Researcher: The target is the copper resistance protein CopC from Alphaproteobacteria: MNHFLKLLTLVSFGTAVFSQALAHSDIEMTIPDNEAILEEVPETITIHMISKVRLTKVEMQYEDHPIVKIDISEYKKFQKEFTLTIETMGAGIYGIFWRALGQDGHPMNGSFTFTVIE

The starting nanobody, numbered sequentially along its chain, is: QVQLVESGGGSVQAGGSLRLSCAASGKISPTDKVGWFRQAPGKEREGVAALGVASGSTYYADSVKGRFTVSLDNAKNTVYLQMNSLKPEDTALYYCAAARWQFGLTGLNAPYEYWGQGTQVTVSA

In silico complex, binder last:
Amino acid sequence: MNHFLKLLTLVSFGTAVFSQALAHSDIEMTIPDNEAILEEVPETITIHMISKVRLTKVEMQYEDHPIVKIDISEYKKFQKEFTLTIETMGAGIYGIFWRALGQDGHPMNGSFTFTVIE
Amino acid sequence: QVQLVESGGGSVQAGGSLRLSCAASGKISPTDKVGWFRQAPGKEREGVAALGVASGSTYYADSVKGRFTVSLDNAKNTVYLQMNSLKPEDTALYYCAAARWQFGLTGLNAPYEYWGQGTQVTVSA
Repeated sequence: MNHFLKLLTLVSFGTAVFSQALAHSDIEMTIPDNEAILEEVPETITIHMISKVRLTKVEMQYEDHPIVKIDISEYKKFQKEFTLTIETMGAGIYGIFWRALGQDGHPMNGSFTFTVIE
Repeated sequence: QVQLVESGGGSVQAGGSLRLSCAASGKISPTDKVGWFRQAPGKEREGVAALGVASGSTYYADSVKGRFTVSLDNAKNTVYLQMNSLKPEDTALYYCAAARWQFGLTGLNAPYEYWGQGTQVTVSA
């Protein structure tokens, strides 16, 4: 499943679809794409922001395992692209949650998922 | 959208076994979680077991660990609950349910949105 399918599910019965889309308004794209289905676990994830931001937190949850923090220590400046190493956990669903500050100081957050099947 | 139909319920003596089936009429997504729930008369519905579709990871209530096993047959689009060493307190209406995975909502606490009609399990002493 890809992020276009997520947008289609947001179109049911009027405005509910637009509310779900707002959760991703600050992201240009991610690698993997949101809701992507993959055959191998990626070693990294990439987040492309629409504008320059400073990451403040990135968390990952694999399936129902405890949430873990992803190391963002190399990214200390405002920038648009972030490539982060993740721990490979095998087949299953991976959720990513991130927080950032815009250059004007406003806080932002978002999330995406991908699923690995063998 | 998925529709769920349970089967395999019935009456059995204590110590016996039953296998419940949950057939899905739509596609079960790899992003889904399938759970089994039960409700005895006069009690609140409780979670029994759950399975992550992509990983095959399983979760069990303490009261059924070691006795119940949840599994998935992808080819038949069917989730099973194998119930062994049944006890009278296992008597209940058993439901199959499905949820999408959500960050921070784990196991039997996922937001199950799709429910079957239930199948009765009766265990006599």

Modeller: All structures and binding outcomes here are predicted from modelled complexes, not measured.

Researcher: Would Pro30Ile, Thr31Met and Lys33Tyr in the binder's CDR1 be a gain or a loss for binding?

Modeller: A large predicted loss, with no reliable pose. Originally, Pro30 rests against target Ile117, Thr31 against target Ile93, and Lys33 forms a salt bridge with target Asp64. Tyrosine cannot supply that positive charge, though any of the three substitutions could be responsible.

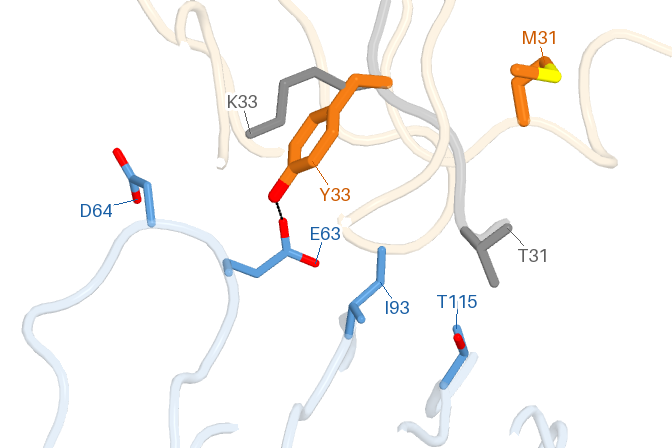
Lys33Tyr and Thr31Met near target Asp64 and Ile93, with old side chains gray, new ones orange and target residues blue. Dashes in these pictures mark polar contacts in a single prediction; only those that persist from model to model count as bonds in the text.

Researcher: Should I prioritize Trp101Tyr in CDR3?

Modeller: No particular reason; predicted binding is about unchanged. Tryptophan lies against target Gln61, Glu63, Ile93, Gly95 and Thr113 and hydrogen-bonds to the Glu63 backbone. Tyrosine keeps the last three packing partners and hydrogen-bonds to Gln61. The pose shifts, the binder's Pro30 and Thr31 lose their contacts, and its Asp32 approaches the like-charged target Glu63. Either aromatic ring seems workable, and Trp101 stays.

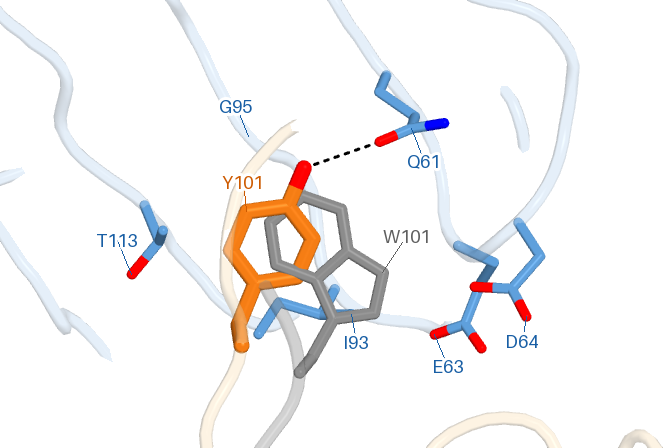
Trp101Tyr among target Gln61, Glu63, Ile93, Gly95 and Thr113.

Researcher: Do Gly52Pro, Ser55Thr and Tyr59Phe in CDR2 strengthen or weaken the complex?

Modeller: They are predicted to weaken it, leaving the pose uncertain. In the running best, Gly52 grazes target Glu63, Ser55 hydrogen-bonds to it, and Tyr59 has no consistent partner. Proline's rigidity or threonine's branching might disturb the loop.

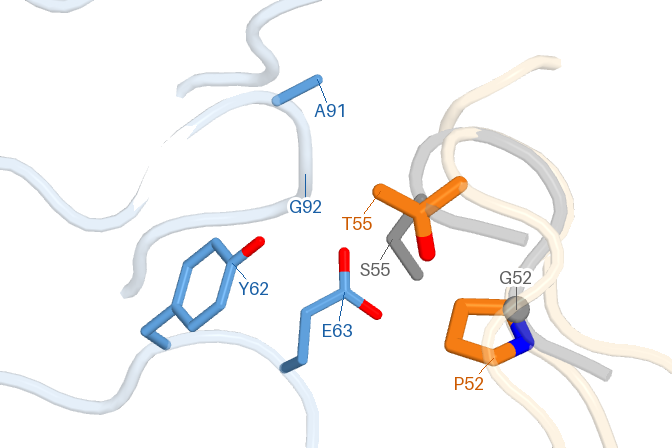
Ser55Thr and Gly52Pro near target Tyr62, Glu63 and Gly92.

Researcher: Any binding benefit from Ala54Leu and Ser55Tyr, with Gly104Tyr in CDR3?

Modeller: None. They are a major predicted liability, and no dependable pose emerges. Ala54 normally sits against target Gly92, Ser55 bonds to target Glu63, and the Gly104 backbone hydrogen-bonds to target Gln61. Three small residues become bulky at close contacts, so crowding is plausible.

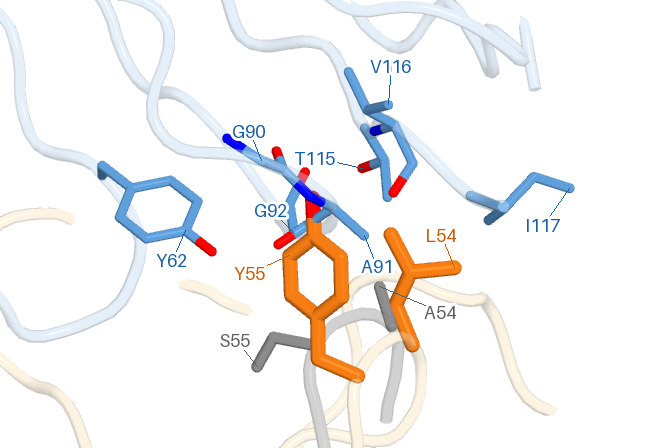
Ser55Tyr and Ala54Leu laid onto the earlier pose, near target Tyr62, Ala91 and Gly92.

Researcher: Is the mutant with Lys33His, Ala54Tyr and Ser55Glu an improvement over the running best?

Modeller: No, it is a long step backward in predicted binding, without a trustworthy pose. Mostly neutral histidine is a poor stand-in for lysine opposite target Asp64. Tyrosine adds bulk by target Gly92, and glutamate brings negative charge where serine bonded to target Glu63. Each could contribute.

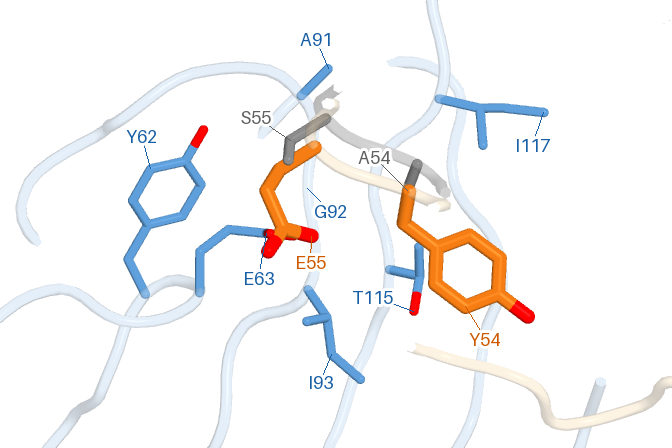
Ala54Tyr and Ser55Glu laid onto the earlier pose, near target Glu63, Gly92 and Ile93.

Researcher: Would Gly52Phe, with Arg100Lys and Phe103Pro in CDR3, be a gain or a loss?

Modeller: A predicted gain, and this becomes the running best. Phe52 lies against target Glu63, Asp64 and Ile93, where glycine offered almost nothing. Lys100 forms a salt bridge with target Glu35, whereas arginine had no regular partner. Pro103 trades phenylalanine's broad contact with target Glu59, Met60, Gln61, Ile67, Gly95 and Phe97 for a compact one with Gly95, Phe97 and Thr113.

Elsewhere on the binder, Thr31 switches from target Ile93 to Ile37, Tyr59 gains a hydrogen bond to target Glu63, and Trp101 moves its hydrogen bond to target Asp64. The credit belongs to the three substitutions together.

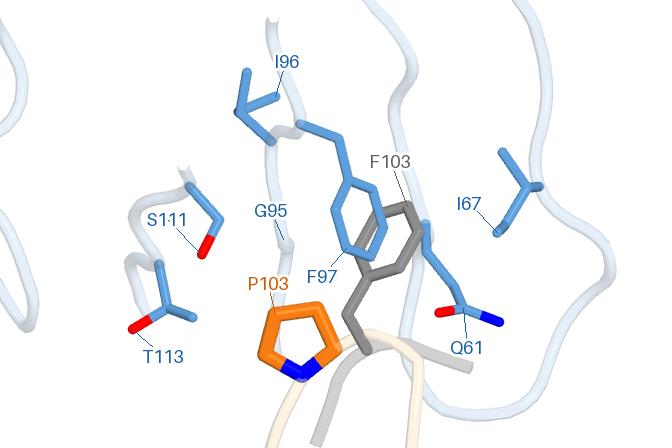
Phe103Pro near target Gln61, Gly95, Phe97 and Thr113.

Researcher: Should I prioritize Phe52Asn, Ser55Gln and Tyr59Val?

Modeller: No, deprioritize them; predicted binding falls. Asn52 hydrogen-bonds to target Glu63 and Asp64 but gives up the ring's packing, including against target Ile93. Gln55 touches Glu63 without serine's hydrogen bond, and Val59 loses tyrosine's bonds to target Glu63 and His65. The pose shifts and the binder's Lys33 loses its salt bridge. The new polar contacts apparently do not repay those losses.

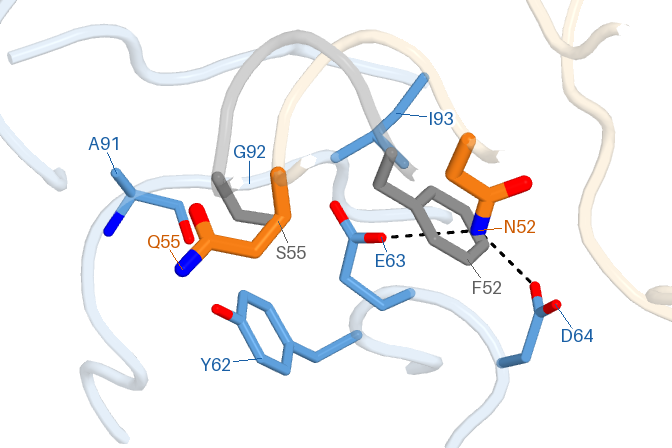
Phe52Asn and Ser55Gln near target Glu63, Asp64 and Ile93.

Researcher: Do Ala54Thr, Ser55Phe and Trp101Asn strengthen or weaken the complex?

Modeller: They weaken it greatly in the prediction, and the pose is unresolved. Asparagine is too small to cover target Gln61, Glu63, Ile93 and Gly95 as tryptophan does. Phenylalanine cannot make serine's hydrogen bond to Glu63, and threonine enlarges the residue against target Gly92. Their effects cannot be separated.

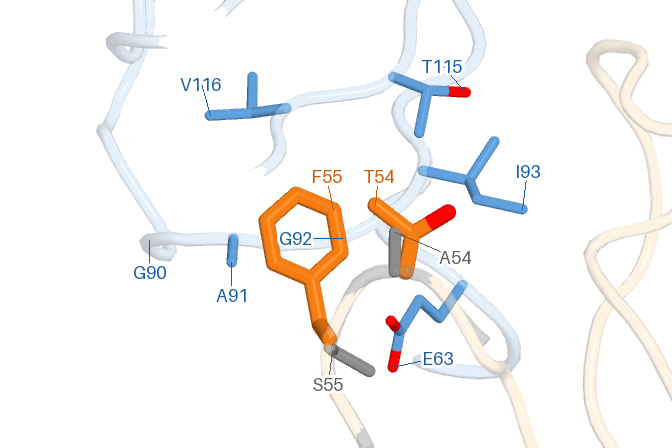
Ser55Phe and Ala54Thr laid onto the earlier pose, near target Glu63, Ala91 and Gly92.

Researcher: Any binding benefit from Thr31Glu, Phe52Ser and Ala54Ser?

Modeller: None; they are expected to be a serious liability, with no convincing pose. All three become more polar where they had packed against the target: position 31 against Ile37, 52 against Glu63, Asp64 and Ile93, and 54 against Gly92. Losing nonpolar surface is a possible cause.

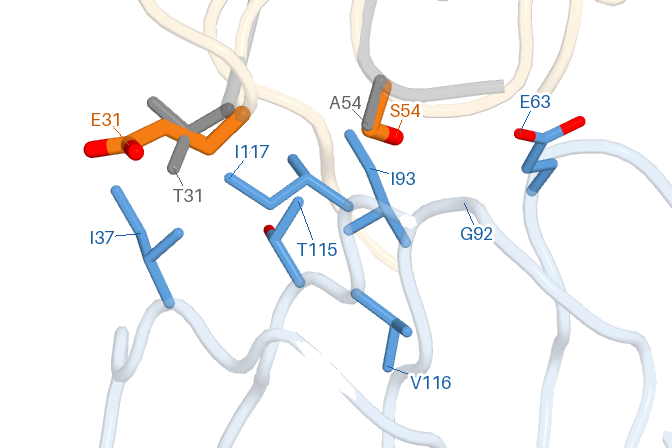
Ala54Ser and Thr31Glu laid onto the earlier pose, near target Ile37, Gly92 and Ile93.

Researcher: Is Thr31Ser an improvement over the running best?

Modeller: Yes, a predicted improvement, and it is carried forward. Threonine leaned on target Ile37, while serine hydrogen-bonds to target Thr115. The binder's Pro30 now reaches Ile37 and its Lys100 adds packing against target Glu35, although its Tyr59 loses the bond to target Glu63. Removing a methyl group may let CDR1 settle more comfortably.

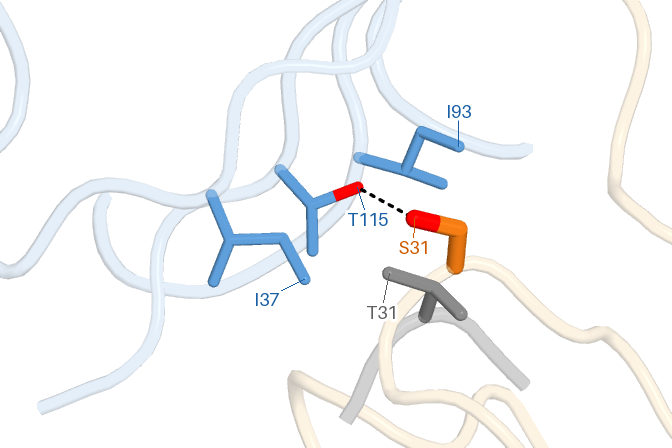
Thr31Ser near target Ile37, Ile93 and Thr115.

Researcher: Would Ser31Asn, with Thr106Glu and Gly107Glu in CDR3, be a gain or a loss?

Modeller: A large predicted loss. Asn31 keeps the hydrogen bond to target Thr115, but the pose shifts. Thr106 had rested against target Asp64, and the Gly107 backbone had hydrogen-bonded to it. Glu106 now has no lasting contact and Glu107 only brushes Asp64. Repulsion from that aspartate is a reasonable inference, though not isolated here.

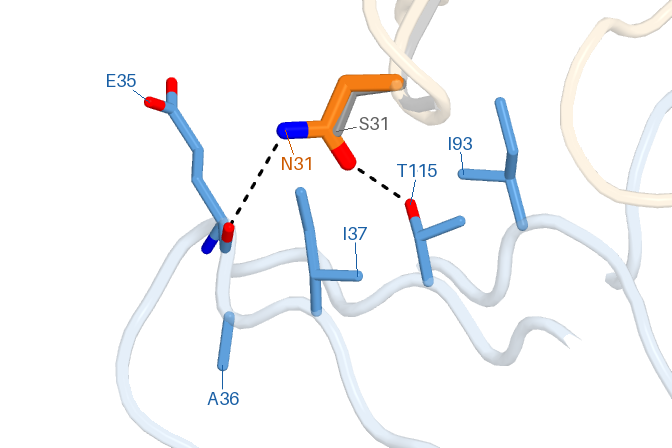
Ser31Asn near target Glu35, Ile37 and Thr115, with the old binder laid onto the new pose.

Researcher: Should I prioritize Ser31Ile, Lys100Arg and Pro103Phe?

Modeller: No, deprioritize them; predicted binding falls sharply and no pose is reliable. Isoleucine lacks serine's hydroxyl for target Thr115. The other two restore starting residues, replacing the lysine paired with target Glu35 and the proline against target Gly95, Phe97 and Thr113. Arginine keeps the charge, but may not fit the same way.

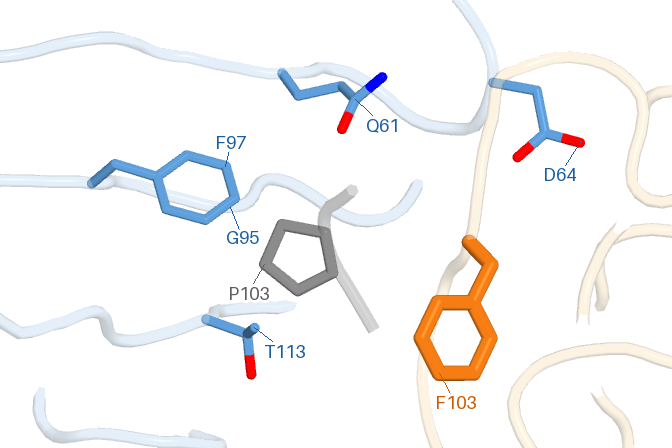
Pro103Phe laid onto the earlier pose, near target Gln61, Gly95, Phe97 and Thr113.

Researcher: Does Phe52Glu strengthen or weaken the complex?

Modeller: It is predicted to weaken it severely, leaving no credible pose. The ring covered target Ile93 and lay against target Glu63 and Asp64. Glutamate probably costs twice, by removing that packing and by placing a carboxylate beside two others.

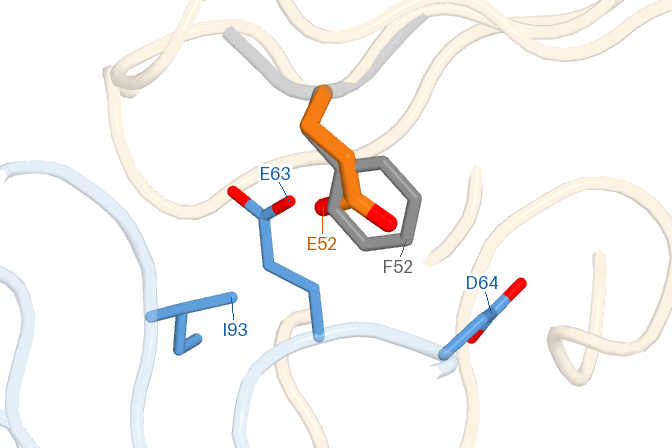
Phe52Glu laid onto the earlier pose, near target Glu63, Asp64 and Ile93.

Researcher: Any binding benefit from Ala99Phe, Leu105Tyr and Tyr112Trp in CDR3?

Modeller: Yes, a predicted benefit, making this the running best. Positions 99 and 112 have no persistent target contact before or after. Tyr105 gains a hydrogen bond to target Gln61 through its own backbone. Meanwhile the binder's Trp101 loses its bond to target Asp64, and its Pro103 leaves target Phe97 and Thr113. The contacts do not readily explain the gain; the rings might support the loop's shape.

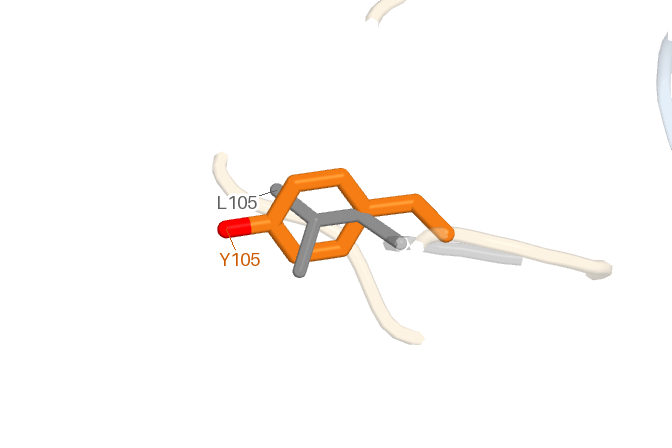
Leu105Tyr, with no target residue close enough to be drawn.

Researcher: Is Ser31Asp an improvement over the running best?

Modeller: No, it is on par in predicted binding, so Ser31 stays. Aspartate loses the hydrogen bond to target Thr115 and sits near the like-charged target Glu35. The contacts do not explain this tolerance, but it suggests the bond is dispensable.

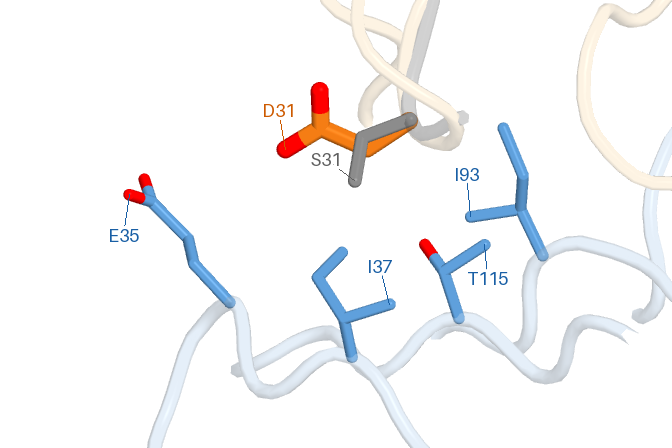
Ser31Asp near target Glu35, Ile37 and Thr115.

Researcher: Would Pro103Asn be a gain or a loss?

Modeller: A large predicted loss. Asparagine still touches target Gly95, as proline did, but the binder's Tyr105 loses its backbone bond to target Gln61. Proline may hold this turn in shape, and a nonpolar side chain may suit the surface better than an amide.

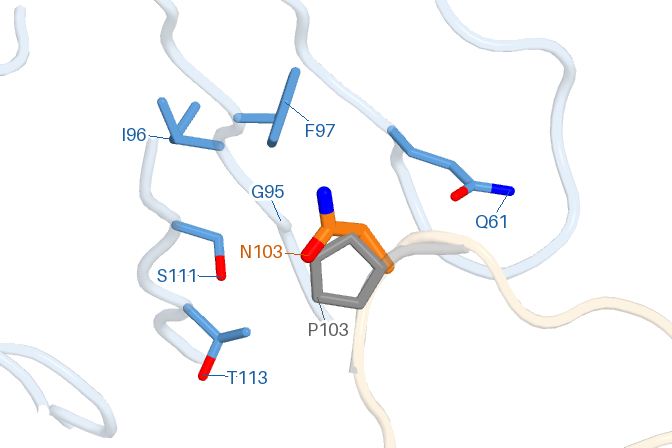
Pro103Asn near target Gln61, Gly95, Phe97 and Thr113.

Researcher: Should I prioritize Phe52Met, Ser55His and Pro103Asp?

Modeller: No, deprioritize them; expected binding drops steeply, with no clear pose. Flexible methionine replaces the ring against target Ile93, histidine replaces the small hydroxyl bonded to target Glu63, and aspartate puts charge by target Gly95. That fits the earlier result with a polar residue at 103, without singling out a cause.

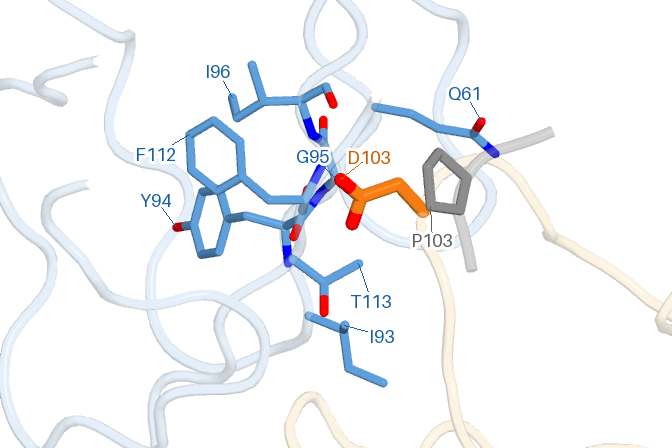
Pro103Asp laid onto the earlier pose, near target Gln61, Gly95 and Thr113.

Researcher: Which design is best overall?

Modeller: The one carrying Thr31Ser, Gly52Phe, Ala99Phe, Arg100Lys, Phe103Pro, Leu105Tyr and Tyr112Trp. Its predicted binding is far better than the starting design's, and its interface is modelled with confidence.

Its sequence is: QVQLVESGGGSVQAGGSLRLSCAASGKISPSDKVGWFRQAPGKEREGVAALFVASGSTYYADSVKGRFTVSLDNAKNTVYLQMNSLKPEDTALYYCAAFKWQPGYTGLNAPWEYWGQGTQVTVSA

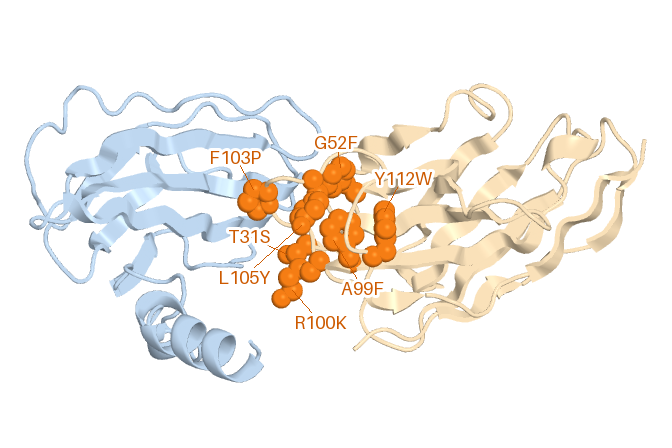
The whole final complex, with the target pale blue, the binder pale orange and side chains that differ from the start as orange spheres.

Researcher: What does this target want from a binder?

Modeller: The predictions favor aromatic rings at binder positions 52 and 101, covering target Ile93 and its surroundings: phenylalanine at 52, and tryptophan or tyrosine at 101. They favor proline at 103 against target Gly95, with binder backbone hydrogen bonds from 104 and 105 to target Gln61 and from 107 to target Asp64. The binder's Lys33 and Lys100 complement target Asp64 and Glu35.

Beside the binder's Pro30, which meets target Ile37 and Ile117, serine is preferred to threonine at 31, and aspartate is tolerated. Small Ala54 and Ser55 appear to suit target Gly92 and Glu63, although they only changed in combinations. Phe99, Tyr105 and Trp112 are favored as a set.

The clearest things to avoid are glutamate at 52 and asparagine at 103. Less certainly, the predictions also disfavor bulk at 54, 55 and 104, loss of the positive charge at 33, and acidic side chains at 106 and 107 near target Asp64.